The target is a DUF1284 domain-containing protein from Archaea, possibly a single domain of it.

Target sequence: MEKKLSKYEIELRPHHVLRYINYIKNPKANHFAEFRKIKGDFHSDKLVKHWINTLKSLFENPKLRFKYVQGIDSICKKCEHNKECHDKDHEYYKIVKKADKDAIKNILELEFGKVYTAKFLWELFRRKGWL

Starting antibody Fv, with the heavy and light chains each numbered sequentially: VH: DVQLQESGPSLVKPSQTLSLTCSVTGDSLTSGYLSWIRKFPGNRLEYMGYVFWDGFSYYNPSLKSRISITRDTSKNQYYLDLNSVTTEDTATYYCANPGFAYWGQGTLVTVSA VL: DIVLTQSPATLSVTPGNSVSLSCRASQSIETSLHWYQQKSHESPRLLIKAASQLVSGIPSRFSGSGSGTDFTLSINSVETEDFGMYFCQQRYNGAKTFGGGTKLEIK

The two are predicted to dock like this:
Amino acid sequence: MEKKLSKYEIELRPHHVLRYINYIKNPKANHFAEFRKIKGDFHSDKLVKHWINTLKSLFENPKLRFKYVQGIDSICKKCEHNKECHDKDHEYYKIVKKADKDAIKNILELEFGKVYTAKFLWELFRRKGWL
Amino acid sequence: DVQLQESGPSLVKPSQTLSLTCSVTGDSLTSGYLSWIRKFPGNRLEYMGYVFWDGFSYYNPSLKSRISITRDTSKNQYYLDLNSVTTEDTATYYCANPGFAYWGQGTLVTVSA
Amino acid sequence: DIVLTQSPATLSVTPGNSVSLSCRASQSIETSLHWYQQKSHESPRLLIKAASQLVSGIPSRFSGSGSGTDFTLSINSVETEDFGMYFCQQRYNGAKTFGGGTKLEIK
Repeated sequence: MEKKLSKYEIELRPHHVLRYINYIKNPKANHFAEFRKIKGDFHSDKLVKHWINTLKSLFENPKLRFKYVQGIDSICKKCEHNKECHDKDHEYYKIVKKADKDAIKNILELEFGKVYTAKFLWELFRRKGWL
Repeated sequence: DVQLQESGPSLVKPSQTLSLTCSVTGDSLTSGYLSWIRKFPGNRLEYMGYVFWDGFSYYNPSLKSRISITRDTSKNQYYLDLNSVTTEDTATYYCANPGFAYWGQGTLVTVSA
Repeated sequence: DIVLTQSPATLSVTPGNSVSLSCRASQSIETSLHWYQQKSHESPRLLIKAASQLVSGIPSRFSGSGSGTDFTLSINSVETEDFGMYFCQQRYNGAKTFGGGTKLEIK
């Protein structure tokens, strides 16, 4: 019985990916500090571990498929502040939406909604000189 | 609209740290990243690096050990620090927004004993 | 590293004539090539993004073409305000390298 491959298994917002690149370079730095300063909150250790594990799987599994999204991604689904980030009337919603649009267009140079493999992303990061 | 303005010393001595500020008005730090570019005598442009609003950064490998780009979100300001300068760091320094549609006016920094 | 070679270094033209400026990359950069104009005592001004996309507010006499390693900026019917320096920039990798520039001057 042939099993159809999923088009994607992970949804990611661009800034979650870029933040992970900084984590790889400096794992002891508080990569959520600037976010918490703007929002006035701190993410739990559980959420930080979920973020690390989700992105780590991308770097361990070359055939894993994902797409960039503007809404709730695989990280946001376990976030305590999920509703605040995705409430269109909340000031943080506009901030993050604009940052993700800028990141995908001007830093990653990729597109929302397209499916990419983890290997493609590794090659892109190597070419950009980020890893 | 976004407006950018560089500020800092126009003269720095060799071996010192060059420190510049880019002040951004008309937009917020959360609108993307800010880049630093310099133009040498003789019209050669060099991309120096950027910092993203959430702390992600990139530095040109040619400057990697000497450069730091930071920001203060409360002041909507971005900073360039270039350590251990030599006369070869004499240039006009620019900041630019995402997509490079808006540039500051530039500030000439001369490195001279 | 990616090197961008611009030619000619200087191009003299009588207003009303058309010109083409060349930028050649040392390796394929796909369409990740951008063009800037810089006049004396001014900051660079983005003209063309992604090889061929005219930036809003730039006159339609400017156009860009190419992909891979060979890129061209064309100015149809040069006007006196067009004189100055022209730079290409690659954004294919993180170095975002600029070319050495072409000076467009009055003949």

All structures and binding outcomes here are computed predictions, and none comes from an experiment.

The first mutant changes S to E at position 57 of the heavy chain, in CDR-H2, where the serine only grazes target N22 and K25. Predicted affinity is essentially unchanged. The glutamate stays just as loosely in touch and forms no salt bridge with K25, which suggests that a nearby opposite charge offers little unless the two actually pair. The starting design remains the baseline, the best design so far and the one on which the next mutant is built.

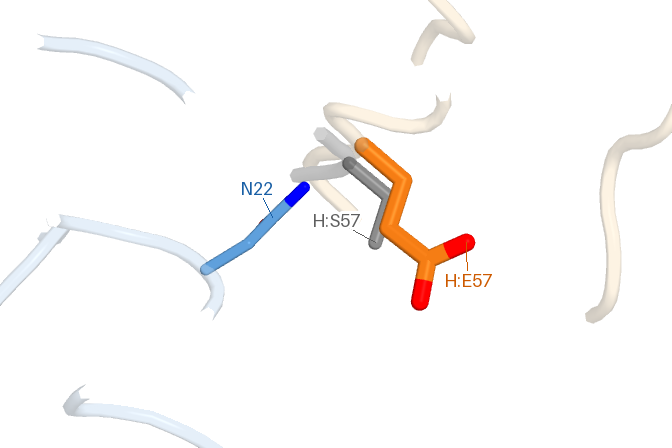
Heavy S to E at position 57 beside target N22, with the old side chain in gray, the new one in orange and target residues in blue. The close-ups each come from a single predicted structure, whose polar contacts are dashed; some don't hold up in repeat predictions, and the text doesn't count them.

The next mutant combines Y to F at heavy position 33, in CDR-H1, with Y to E at light position 92, in CDR-L3. Heavy Y33 hydrogen bonds to the backbone of target N106 and packs against N106 and I107. Light Y92 lies against target R127 and makes a backbone hydrogen bond to it. The pair ranks lower than the baseline. No reliable pose emerges, so the new contacts are unknown. Glutamate may be a poor substitute for a ring lying along an arginine, but the two edits cannot be judged separately. Neither is kept.

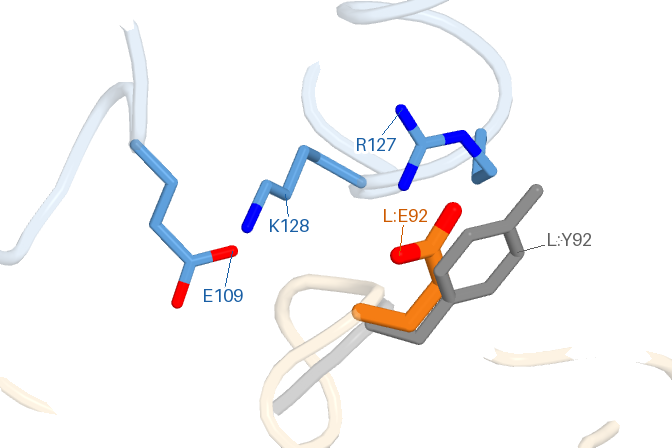
Light Y to E at position 92, laid onto the earlier pose, with target E109, R127 and K128.

Also in CDR-L3, G to R at light position 94 replaces a glycine whose backbone hydrogen bonds to the backbone of target K128. The calculation disfavors this mutant and cannot place it with confidence. Such a close approach between main chains may leave little room for a long side chain, particularly a positive one next to a lysine. The glycine stays.

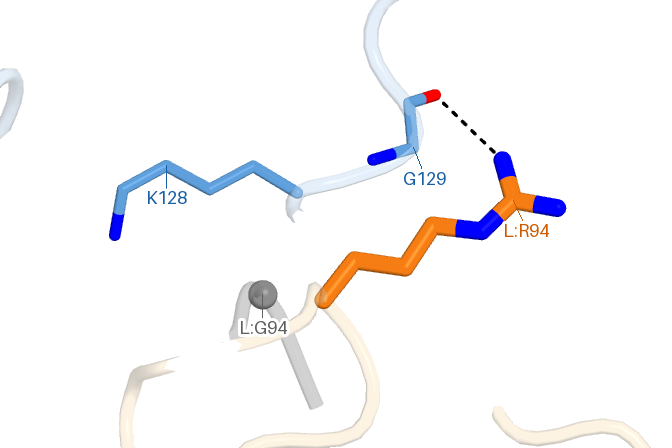
Light G to R at position 94, with target K128 and G129.

Another mutant returns to the two tyrosines, with Y to L at heavy position 33, which contacts target N106 and I107, and Y to W at light position 92, which contacts R127. Predicted affinity rises. Heavy L33 gives up the hydrogen bond to N106 but still packs on I107, while light W92 retains both the packing and the backbone hydrogen bond with R127. Elsewhere, heavy L29 now meets target K98, and heavy W53 reaches I95 and V96. Leucine is a natural partner for isoleucine, and tryptophan offers arginine a broad face, though either edit could account for the gain. Both enter the baseline.

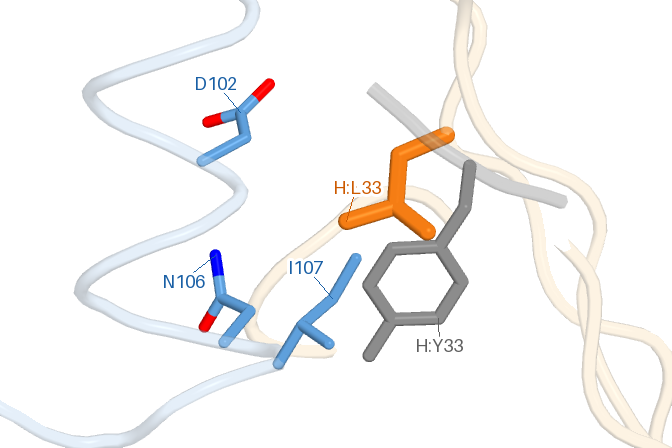
Heavy Y to L at position 33, with target D102, N106 and I107.

Next come F to W at heavy position 56, in CDR-H2, and R to K at light position 91, in CDR-L3. Heavy F56 packs against target L18, I21, N22 and W130, and light R91 makes a backbone hydrogen bond to K128. The result is a predicted loss. Heavy W56 keeps the old partners and adds I107, while light K91 keeps the hydrogen bond and adds packing and a salt bridge with E109. These contacts do not explain the outcome, a reminder that a busier interface need not rank higher. The baseline stands.

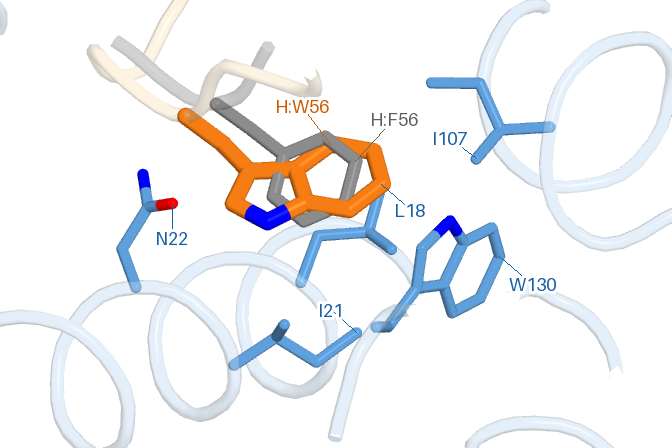
Heavy F to W at position 56, with target L18, I21, N22, I107 and W130.

The edit D to F at heavy position 54, in CDR-H2, replaces an aspartate that forms a salt bridge with target R19. This mutant is expected to enhance affinity. The pose shifts, and the new ring packs against target L18, R19, I21 and N22. Heavy Y50 gains a hydrogen bond to W130 and heavy F52 packs on I21 and W130, while the contacts of heavy L29 with K98, Y50 with I107 and F52 with A99 disappear. Covering this partly hydrophobic helical surface probably pays better than an ion pair that must compete with water. The mutant becomes the baseline.

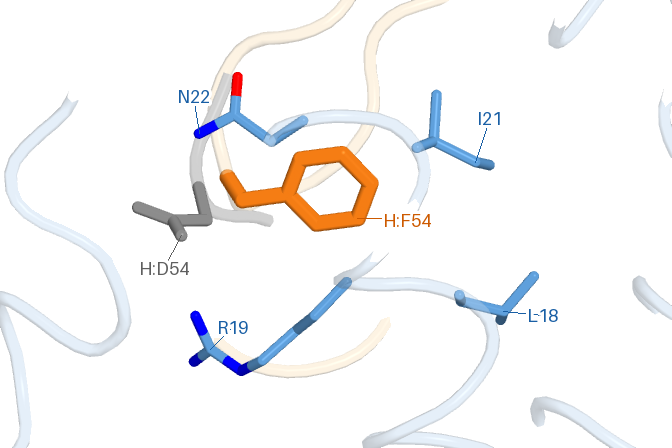
Heavy D to F at position 54, with the old binder laid onto the new pose, beside target L18, R19, I21 and N22.

Two neighbors in that loop now shrink together, through W to F at heavy position 53 and F to L at heavy position 56. In the shifted pose, W53 rests on target H15, L18 and R19, and F56 on I21 and K25. Predicted affinity falls sharply. Heavy F53 packs on E34 instead of its old partners, and L56 touches I21 and N22. Heavy F52 and F54 both lose I21, and light R91 loses a salt bridge that it makes with E109 in the baseline. The loop appears to sit less snugly, although this mutant alone cannot say which edit is responsible. The pair is dropped.

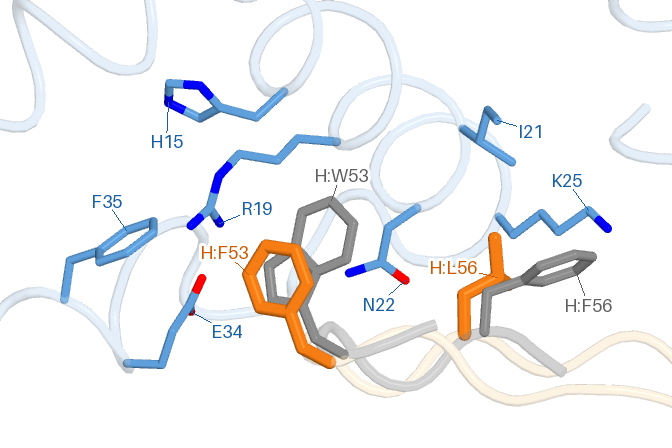
Heavy W to F at position 53 and F to L at position 56, with target H15, R19, I21, N22, K25, E34 and F35.

The following mutant carries only F to L at heavy position 56, replacing the ring that contacts target I21 and K25. It ranks higher. The leucine packs on K25, and heavy S31 gains a hydrogen bond to H15, though heavy F52 loses I107 and light R91 loses its salt bridge with E109. A moderately sized nonpolar side chain may be enough to cover the lysine's hydrocarbon stem while letting the neighboring residues settle. This also implicates position 53 in the previous loss, at least in combination with L56. The leucine joins the baseline.

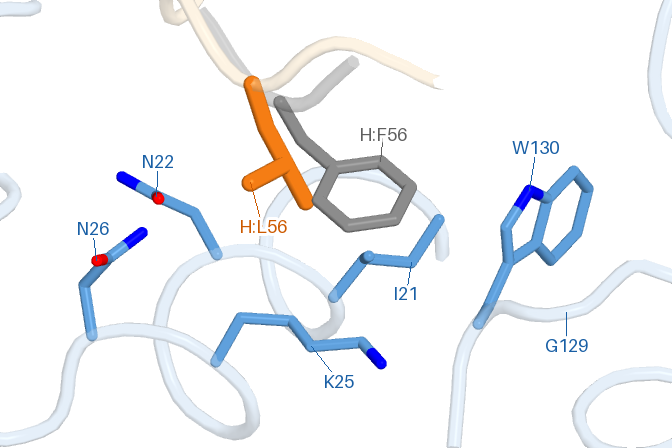
Heavy F to L at position 56, with target I21, N22, K25, N26, G129 and W130.

On this background, W to F at heavy position 53 is paired with P to G at heavy position 98, in CDR-H3. The tryptophan packs on target H15, L18 and R19, and the proline on I107. The calculation strongly disfavors the combination. F53 only brushes the tryptophan's partners, G98 has just a faint contact with N106, and the hydrogen bond from heavy S31 to H15 is gone. New contacts of heavy Y58 with G129, heavy R71 with E34 and light G94 with K128 evidently do not compensate. Both edits remove packing, so either could be costly, and neither is retained.

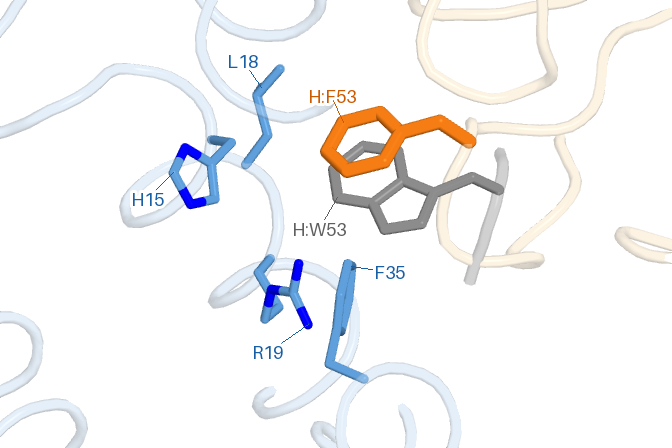
Heavy W to F at position 53, with target H15, L18, R19 and F35.

Tried by itself, P to G at heavy position 98 again replaces the proline that rests on target I107. The predicted loss is large. Glycine scarcely reaches N106, heavy F52 trades I21 for L18 and I107, heavy W53 trades L18 for A99, and heavy S31 loses its bond to H15. Proline probably supplies both a nonpolar surface and stiffness in this short loop, and glycine provides neither. Since this edit is so damaging alone, the preceding mutant says little about position 53. The proline stays.

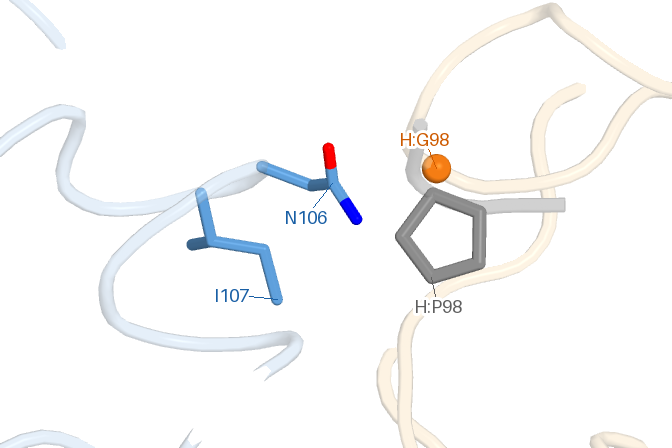
Heavy P to G at position 98, with target N106 and I107.

The same P to G at heavy position 98, opposite target I107, is then joined by T to A at heavy position 30, a CDR-H1 residue that packs on I95. This mutant ranks far lower than the baseline. A30 has no stable contact with the target, and G98 again only skims N106. Heavy F52 moves from I21 to I107, W53 loses R19, and S31 loses its bond to H15. The glycine is enough to account for a large loss, so the value of T30 remains open. Both edits are set aside.

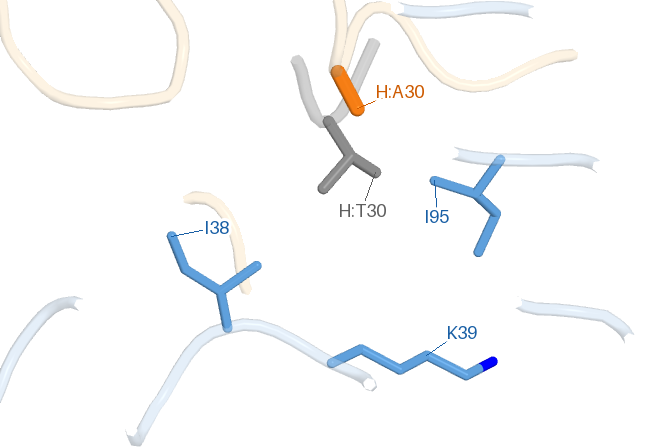
Heavy T to A at position 30, with target I38, K39 and I95.

With L to G at heavy position 56, the side chain that packs on target K25 is removed altogether. The edit is expected to reduce affinity greatly. Glycine is left with a marginal contact to N22, heavy W53 loses L18 and R19, and the bond from heavy S31 to H15 breaks, while heavy F52 picks up L18 and I107. Leucine outranks both phenylalanine and glycine here, which suggests a site that needs some bulk but not too much. Glycine may also loosen the loop. L56 is kept.

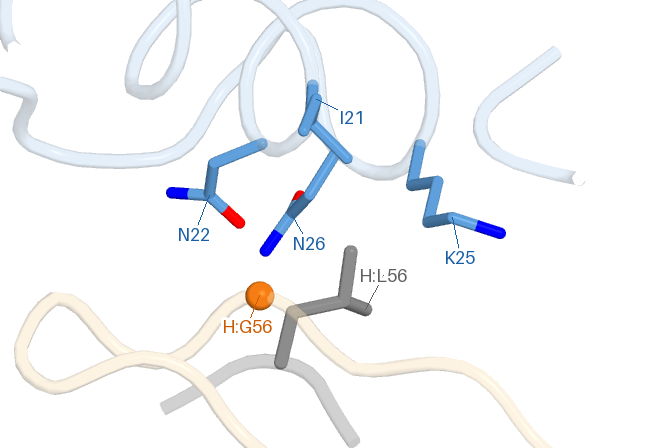
Heavy L to G at position 56, with target I21, N22, K25 and N26.

Back in CDR-H3, G to T at heavy position 99 alters a residue that has only a slight contact with target N106. Predicted affinity drops steeply, and no dependable pose is found. The old contact does not explain so large an effect. A branched side chain may crowd the loop or disallow a backbone shape available to glycine. The baseline is unchanged.

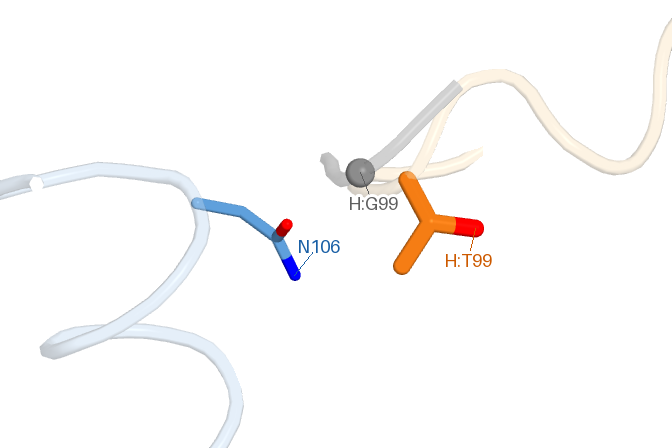
Heavy G to T at position 99, with target N106.

A further mutant combines F to Y at heavy position 54 with H to A at light position 34, in CDR-L1. Heavy F54 packs on target L18, R19 and N22, and light H34 hydrogen bonds to E109. The outcome is a large predicted loss, with no pose certain enough to show new contacts. The added hydroxyl may fit poorly against the helix, and alanine cannot supply the histidine's side-chain hydrogen bond, but their effects are not separated. Neither edit is carried forward.

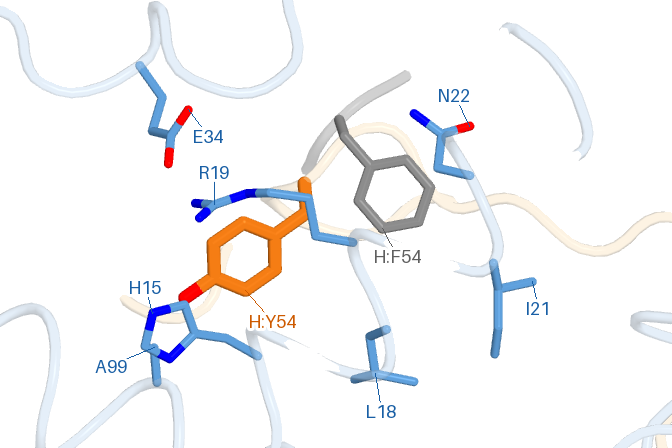
Heavy F to Y at position 54, with target H15, L18, R19, I21, N22, E34 and A99.

The edit F to W at heavy position 52, in CDR-H2, enlarges a ring that sits against target I21 and W130. It is strongly disfavored by the calculation. The tryptophan keeps those partners and adds L18 and I107, but heavy L33 loses I107, heavy F54 loses L18, and heavy S31 loses its bond to H15. The larger ring seems to gain its contacts by displacing its neighbors. F52 stays.

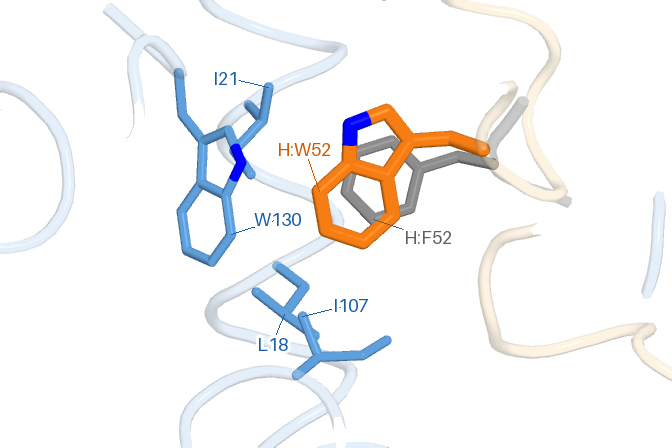
Heavy F to W at position 52, with target L18, I21, I107 and W130.

The best design overall is therefore the current baseline, which carries Y to L at position 33, D to F at position 54 and F to L at position 56 in the heavy chain, and Y to W at position 92 in the light chain. Its predicted affinity is far higher than that of the starting design, and its interface is modelled with moderate confidence.

Final sequence: VH: DVQLQESGPSLVKPSQTLSLTCSVTGDSLTSGLLSWIRKFPGNRLEYMGYVFWFGLSYYNPSLKSRISITRDTSKNQYYLDLNSVTTEDTATYYCANPGFAYWGQGTLVTVSA VL: DIVLTQSPATLSVTPGNSVSLSCRASQSIETSLHWYQQKSHESPRLLIKAASQLVSGIPSRFSGSGSGTDFTLSINSVETEDFGMYFCQQRWNGAKTFGGGTKLEIK

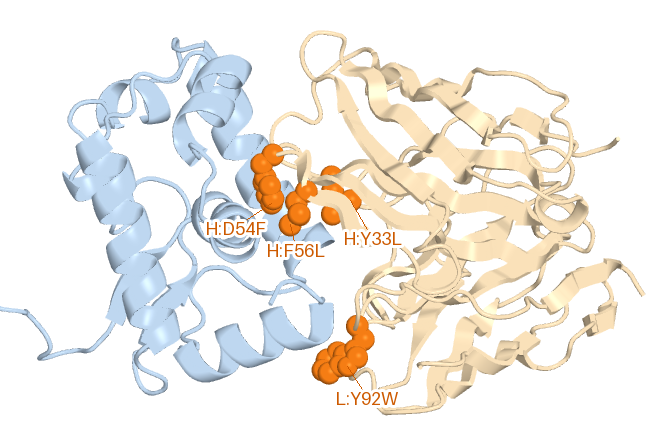
The whole final complex, with the target in pale blue, the binder in pale orange and the side chains that differ from the start as orange spheres.

Against this target, the predictions favor a closely fitted, largely hydrophobic CDR-H2. That means phenylalanine at heavy 52 against target I21 and W130, tryptophan at heavy 53 over H15, L18 and R19, phenylalanine rather than aspartate at heavy 54 against L18, R19 and N22, and a medium-sized leucine at heavy 56 on K25. Target I107 is covered by heavy L33 and P98, with glycine preferred to threonine at heavy 99. In the light chain, the favored design places an aromatic W92 against R127 and keeps G94 small, although W92 and heavy L33 are supported only as a pair. Hydrogen bonds complete the modelled interface, from heavy S31 to H15, heavy Y50 to W130, light S32 and H34 to E109, and light R91 and W92 through backbone bonds with K128 and R127.

The predictions disfavor glycine at heavy 56 or 98, tryptophan at heavy 52 and arginine at light 94, and they point less directly against shrinking heavy W53. They do not consistently reward extra salt bridges or extra contacts, and instead favor side chains sized to cover the target's nonpolar surfaces while leaving their neighbors well seated.